Designing a nanobody against ribosomal protein uS8

This site poses a problem of mixed chemistry: nonpolar patches on helices and strands lie among charged and polar side chains, and a binder has to accommodate both. The target is small ribosomal subunit protein uS8 from Candidatus Parcubacteria bacterium, and the binder is a 120-residue nanobody. All structures and binding effects here come from computation, with nothing measured.

Target sequence: MLTDPIADMLTRLKNASRARKDTAVIPHSKEKLAILQILQGAGYVGEITRRGKRVKKRLEVELKYDEGGVPRIEAARRVSRPGQRVYARARTLRSSRRHRRGIAVLSTPQGIQTDEQARKANVGGEVLCEVF

Starting nanobody: QVQLQESGGGLVQAGGSLRLSCAASGSFFFNTEMGWYRQAPGKQRELLASIIYSGSADYADSVKDRFTISRDNAKNTVYLQINSLKPEDTAVYYCNSEVVLAGGKAKSYWGQGTQVTVSS

Predicted structure:
């Protein structure tokens, strides 16, 4: 049993990218799918395909590389962990600017979204991960 | 904050086809999984098909040869093409949007439903 399925997903994405694979294979969950769709919208991963039946479902995630073969995902970091949660308030997001590289992915009352989306929606949430 | 509006239902003869539409509005349509369900009188609501933003679709075995789900992300609309209709397909058809929230919980949003009636 995994103690941190989100961290496992990030590790799988990083390992597959370092190995220059076409796809990463990730055990399915609604939360992981939502995060992956955020990464897709931000340009970090390509097509996401669901494979298998309900209890054996997995996600196949297309990985991206530039012309020189450099992975689009440079780094991915778990921020909030089961033993130590990390939150960002709407006020903090509204009053600060993120670095122009990378995104943070938050779990908010309105759904899982980027730090930019949460800022525009004026909501805070748990900071799940950061991807560069 | 997702609002759903279905259309396209009606009365149709057996063997016919209909295209159901579900227009979605509100925040975060990008992150939602959209689905079509139906409920016949006296029966439980049944999932027919679902689709994620990238276009990957899943189908119930009972309908996968006859029904096709698709989405137009530019119009925030999900479609269900229902072909070779049988009287057994008579039901209220519902559009669903599922938004994943904090802690892995999900919130479902439902449309009002559209009636499909198949005459023999």
């Amino acid at each position: 049993m995994l103690t941190d399925p989100i961290a496992d997903m990030l590790t799988r994405l990083k390992n597959a990218s370092r190995a220059r694979k076409d796809t990463a294979v990730i055990p399915h969950s609604k939360e992981k799918l939502a995060i992956l769709q955020i990464l897709q919208g931000a340009g970090y991963v390509g097509e996401i395909t669901r494979r298998g039946k309900r209890v054996k479902k997995r996600l196949e995630v297309e990985l991206k590389y530039d012309e020189g073969g450099v992975p689009r995902i440079e780094a991915a970091r778990r921020v909030s962990r089961p033993g130590q949660r990390v939150y960002a308030r709407a006020r903090t997001l509204r009053s600060s600017r993120r670095h122009r590289r990378g995104i943070a992915v938050l779990s908010t009352p309105q759904g899982i979204q980027t730090d930019e989306q949460a800022r525009k929606a004026n909501v805070g949430g748990e900071v799940l991960c950061e991807v560069f | 904050q997702v609002q759903l509006q279905e259309s396209g239902g009606g009365l149709v003869q057996a063997g016919g086809s209909l295209r159901l539409s579900c227009a979605a509005s509100g925040s975060f349509f990008f992150n939602t999984e959209m689905g079509w369900y139906r409920q016949a009188p006296g029966k439980q609501r049944e999932l027919l098909a679902s689709i994620i933003y990238s276009g990957s679709a899943d189908y119930a075995d009972s309908v996968k040869d006859r029904f096709t789900i698709s989405r137009d992300n530019a119009k925030n609309t999900v479609y269900l093409q229902i072909n070779s209709l049988k009287p057994e397909d008579t039901a209220v058809y519902y559009c669903n949007s599922e938004v994943v929230l904090a802690g892995g919980k999900a919130k479902s949003y439902w449309g009002q439903g559209t009636q499909v009636t198949v005459s023999s």

Residues are numbered sequentially along each chain, without an antibody numbering scheme. Each step mutates the working design, the best nanobody so far.

Step 1. Q: What does N31I/G104L do? In CDR1, N31 rests against target I38 and hydrogen-bonds to the target backbone at I112; in CDR3, G104 only grazes target E31. A: The pair is predicted to strengthen binding and enters the working design. The nanobody's I31 has no lasting contact, but L104 lies against target E31 and L128, and nanobody F29 replaces F28 beside target Q110 and Q113. Both added nonpolar contact and a rearranged CDR1 may help, so neither mutation gets sole credit.

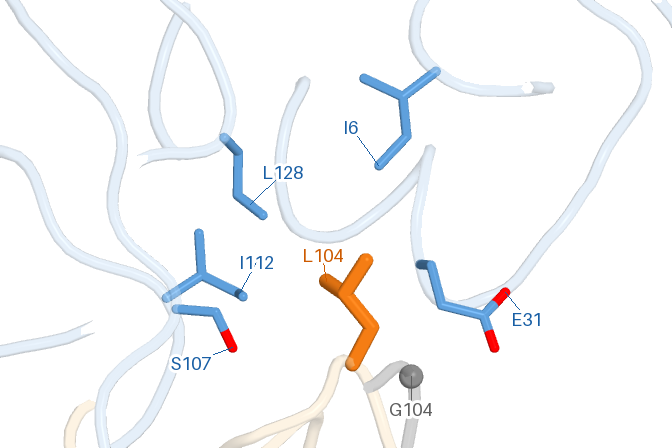
G104L near target E31 and L128, with the old side chain gray, the new one orange and target residues blue. Each close-up shows one of several predicted models, with close polar atoms joined by dashes; the text follows the consensus of the predictions, so the two can differ.

Step 2. Q: V100 in CDR3 sits against target E31, A34 and I112. How does V100I fare? A: Computed binding goes down, and valine stays. Isoleucine touches target K30, A34 and I112, but nanobody S50 and L101 lose backbone hydrogen bonds. The extra carbon may nudge the nanobody out of a close fit.

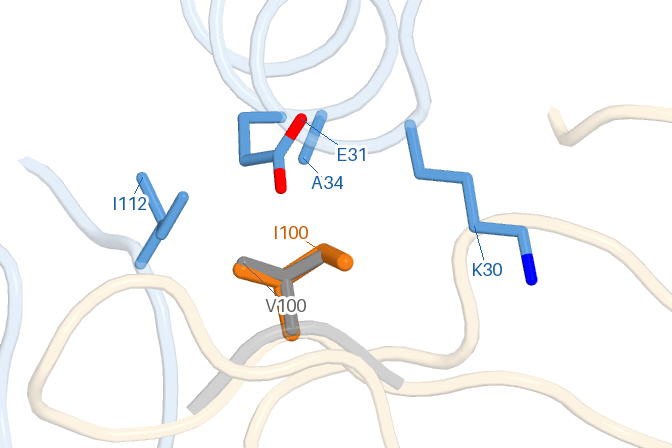
V100I with target K30, E31, A34 and I112.

Step 3. Q: T32 in CDR1 touches target A34 and makes a backbone hydrogen bond to target Q37. What follows from T32Y? A: Predicted binding is greatly reduced, so threonine is kept. The variant cannot be placed reliably on the target. A tyrosine ring is probably too bulky this close to the helix.

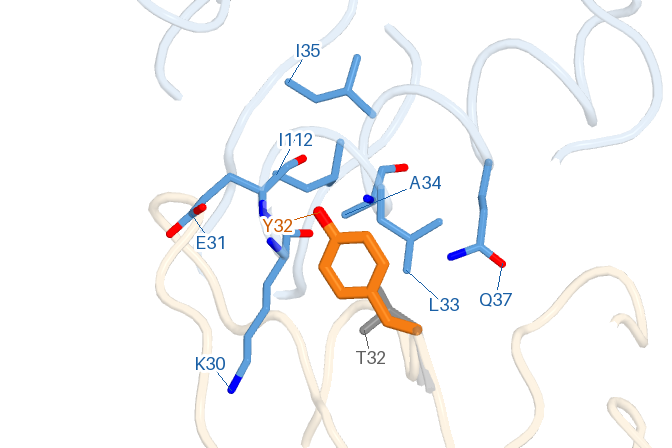
T32Y overlaid on the earlier design's pose, near target L33, A34 and Q37.

Step 4. Q: What about E98G/V100I in CDR3, where E98 forms a salt bridge with target K30 and V100 meets target E31, A34 and I112? A: Computed binding goes down sharply, and both mutations are dropped. G98 hardly reaches target K30, I100 touches target K30 and E31, and nanobody F29 loses its contacts. Since V100I alone costs less, removing the charge pair, or loosening the loop with glycine, probably adds to the loss.

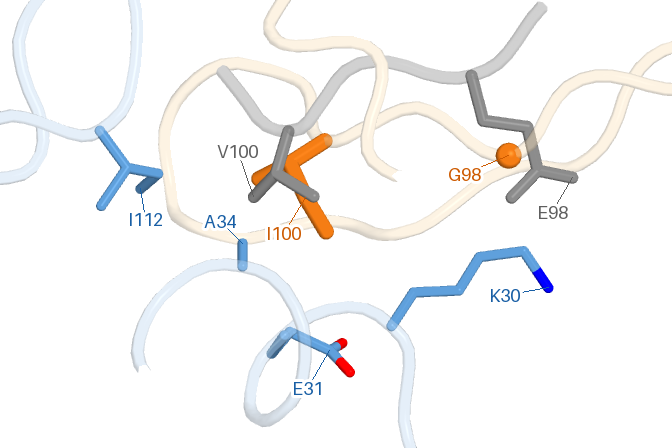
E98G/V100I with target K30, E31, A34 and I112.

Step 5. Q: I51 in CDR2 only brushes target R50. What is the effect of I51L? A: It is predicted to weaken binding and is set aside. Leucine makes no persistent contact, and the nanobody's F29 and F30 shift their contacts. The local contacts do not explain the loss; isoleucine may support the nanobody's own loops.

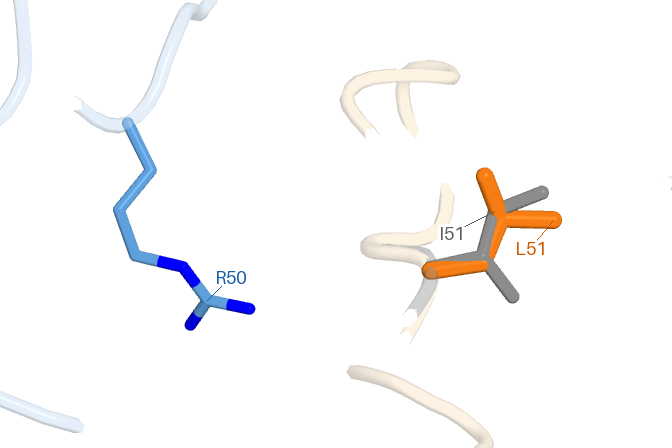
I51L beside target R50.

Step 6. Q: Y53 in CDR2 makes a backbone hydrogen bond to target Q37. What happens with Y53F? A: Predicted binding is essentially unchanged, and the working design keeps tyrosine. Phenylalanine makes the same bond, suggesting that the hydroxyl contributes little.

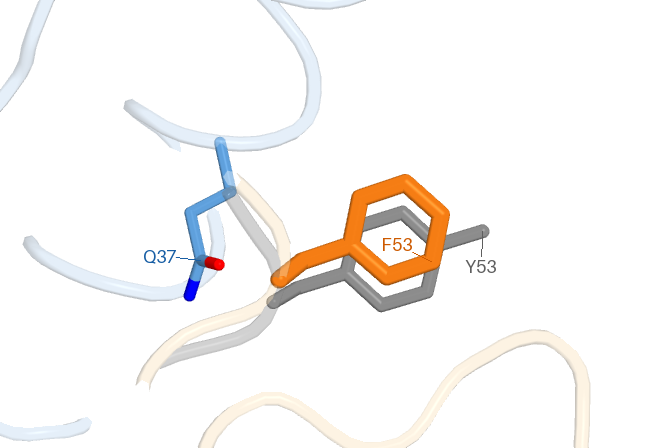
Y53F beside target Q37.

Step 7. Q: How does I51W play out, given that I51 scarcely meets target R50? A: Computed binding goes down, so isoleucine remains. Tryptophan finds no stable contact, while nanobody S50 and S56 lose backbone hydrogen bonds to target R50, and S54 and S56 find new partners. As with leucine, the effect seems indirect, perhaps through loop shape.

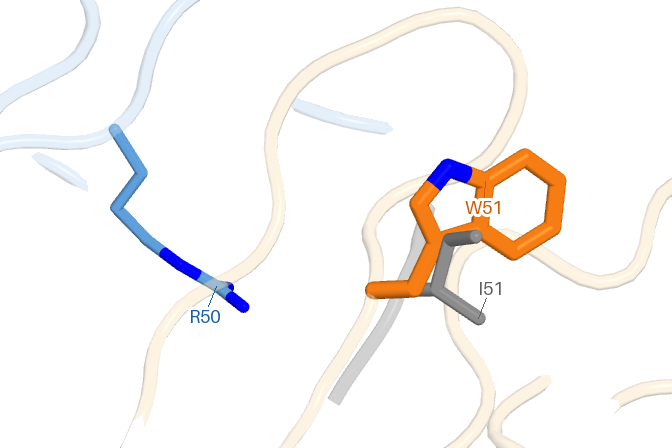
I51W beside target R50.

Step 8. Q: In CDR3, L101 makes a backbone hydrogen bond to target S107, and L104 lies against target E31 and L128. What comes of L101M/L104F? A: Predicted binding is reduced, and neither mutation is kept. M101 touches target G111, F104 has no lasting partner, and several nanobody contacts with target R50 disappear. The ring may fit less well than leucine, but the two effects cannot be separated.

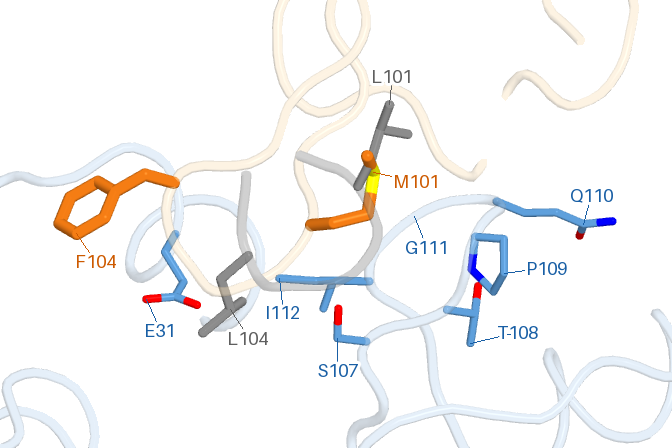
L101M/L104F with target E31, S107, G111 and I112.

Step 9. Q: I52 in CDR2 nestles against target L33, Q37, I48 and R50. What does I52F do? A: Predicted binding is improved, and F52 joins the working design. The ring keeps target L33, I48 and R50 and also reaches L59, while nanobody S54 gains a hydrogen bond to target Q37. Fuller coverage of this nonpolar patch probably outweighs the contacts that other nanobody residues lose with target R50.

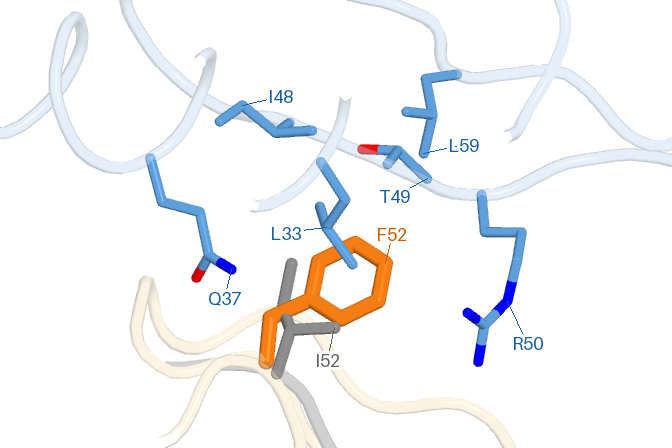
I52F with target L33, Q37, I48, R50 and L59.

Step 10. Q: What is the result of Y53S, at the residue that makes a backbone hydrogen bond to target Q37? A: Computed binding goes down steeply, and tyrosine stays. No dependable bound arrangement emerges. Because phenylalanine is tolerated, the ring seems to matter, although the backbone contact does not explain why.

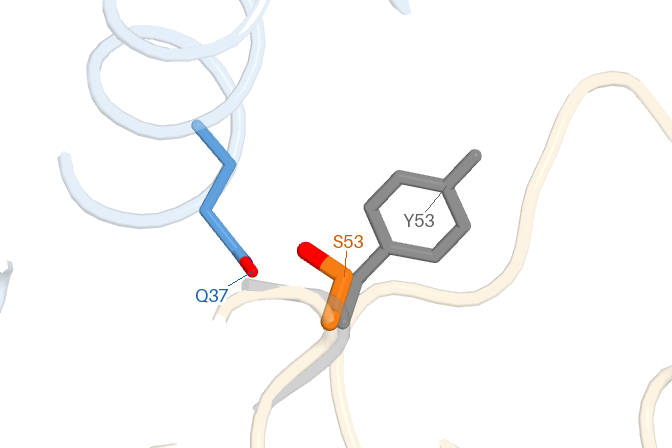
Y53S overlaid on the earlier design's pose, beside target Q37.

Step 11. Q: V100 now touches target K30, E31, A34 and I112. How does V100L compare? A: It is predicted to weaken binding greatly and is discarded. The model cannot settle on a complex. With isoleucine also unfavorable, this space appears sized for valine.

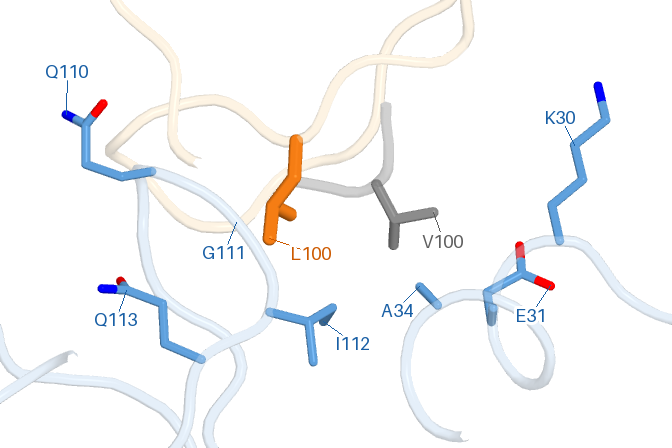
V100L overlaid on the earlier design's pose, near target K30, E31, A34 and I112.

Step 12. Q: L104 contacts target E31 and L128. What does L104I change? A: Predicted binding is much reduced, so leucine is retained. The variant's position on the target is uncertain. Isoleucine is equally large but branches nearer the backbone, which suggests that shape matters beyond being nonpolar.

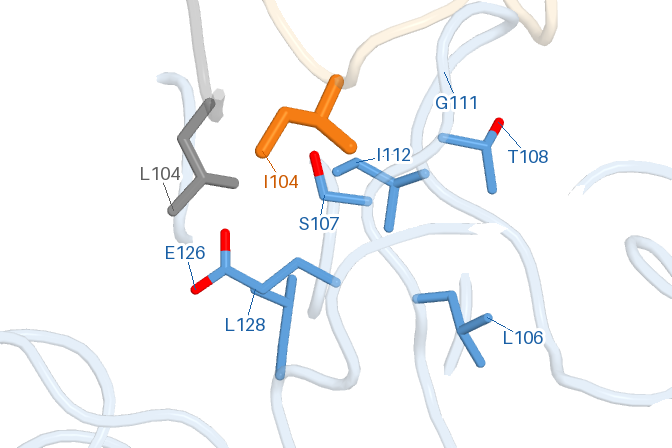
L104I overlaid on the earlier design's pose, near target S107, I112 and L128.

Step 13. Q: F30 in CDR1 covers target A34, I38 and I112. What happens with F30L? A: Computed binding goes down a long way, and phenylalanine stays. Leucine merely skims target I38, and is probably too small to span the patch.

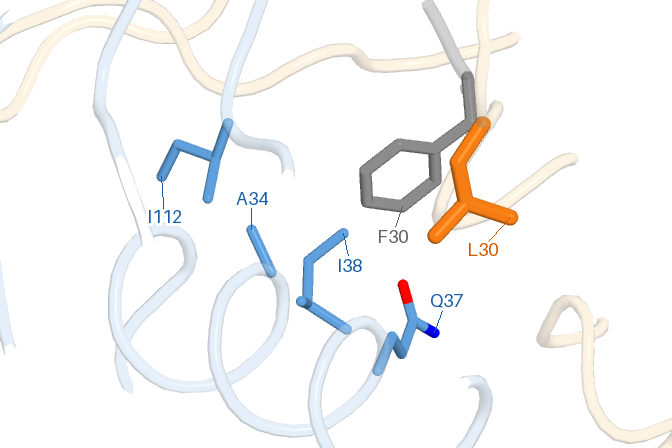
F30L with target A34, I38 and I112.

Step 14. Q: F52 meets target L33, I48, R50 and L59, and L104 meets target E31 and L128. What does F52I/L104G, restoring both starting residues, do? A: The pair is predicted to weaken binding substantially and is not adopted. I52 reaches only target L33 and I48, and G104 just grazes target E31 and S107. Both patches lose cover, a likely cause, though each mutation's share is unknown.

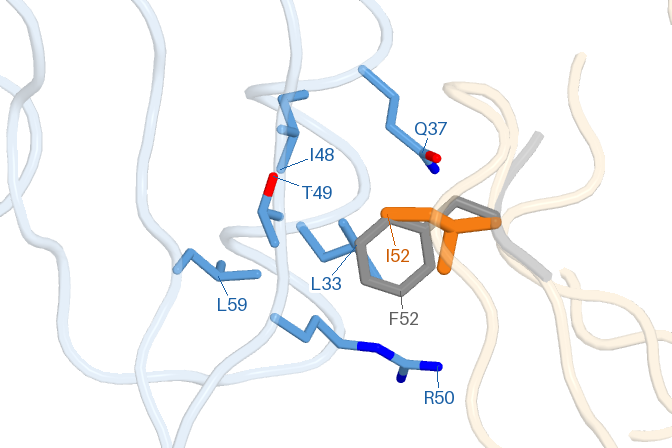
F52I with target L33, I48, R50 and L59.

Step 15. Q: How does L104W fare in place of the leucine against target E31 and L128? A: Predicted binding is sharply reduced, leaving the working design as it is. No trustworthy complex results. Tryptophan probably overfills a space that suits leucine.

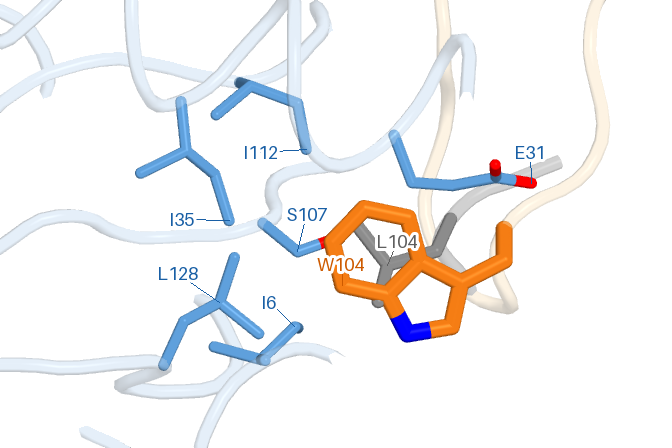
L104W near target I6, E31, I112 and L128.

The best design overall carries N31I/I52F/G104L. Its predicted binding is far better than the start's, and its interface is modelled with confidence.

Final nanobody: QVQLQESGGGLVQAGGSLRLSCAASGSFFFITEMGWYRQAPGKQRELLASIFYSGSADYADSVKDRFTISRDNAKNTVYLQINSLKPEDTAVYYCNSEVVLAGLKAKSYWGQGTQVTVSS

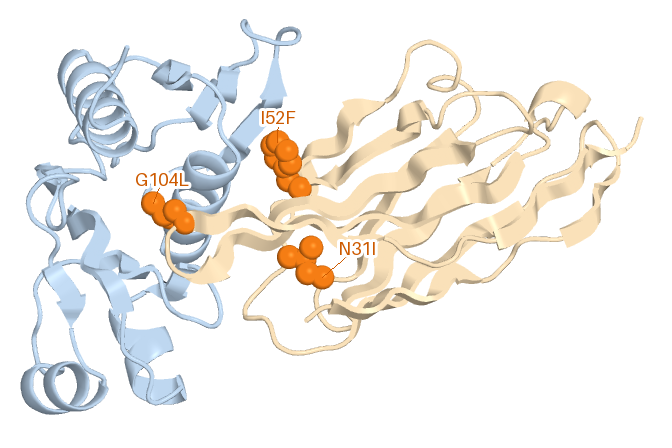
The final complex, with the target pale blue, the nanobody pale orange and side chains that differ from the start as orange spheres.

What does this target want from a binder? The predictions favor closely fitted nonpolar side chains: phenylalanine at nanobody position 30 over target A34, I38 and I112; phenylalanine at 52 over target L33, I48 and L59; valine at 100 against target A34 and I112; and leucine at 104 against target E31 and L128. They also favor a compact threonine at 32, isoleucine at 51, an aromatic ring at 53 and glutamate at 98 opposite target K30. In the final model, nanobody E33 and D58 pair with target R50, and nanobody F29 lies along target Q110, Q113 and Q117, though these positions are untested.

The predictions argue against adding bulk at 32 or 100, shrinking 30 or 53, replacing isoleucine at 51, removing the charge at 98, and giving 104 a differently branched or much larger side chain.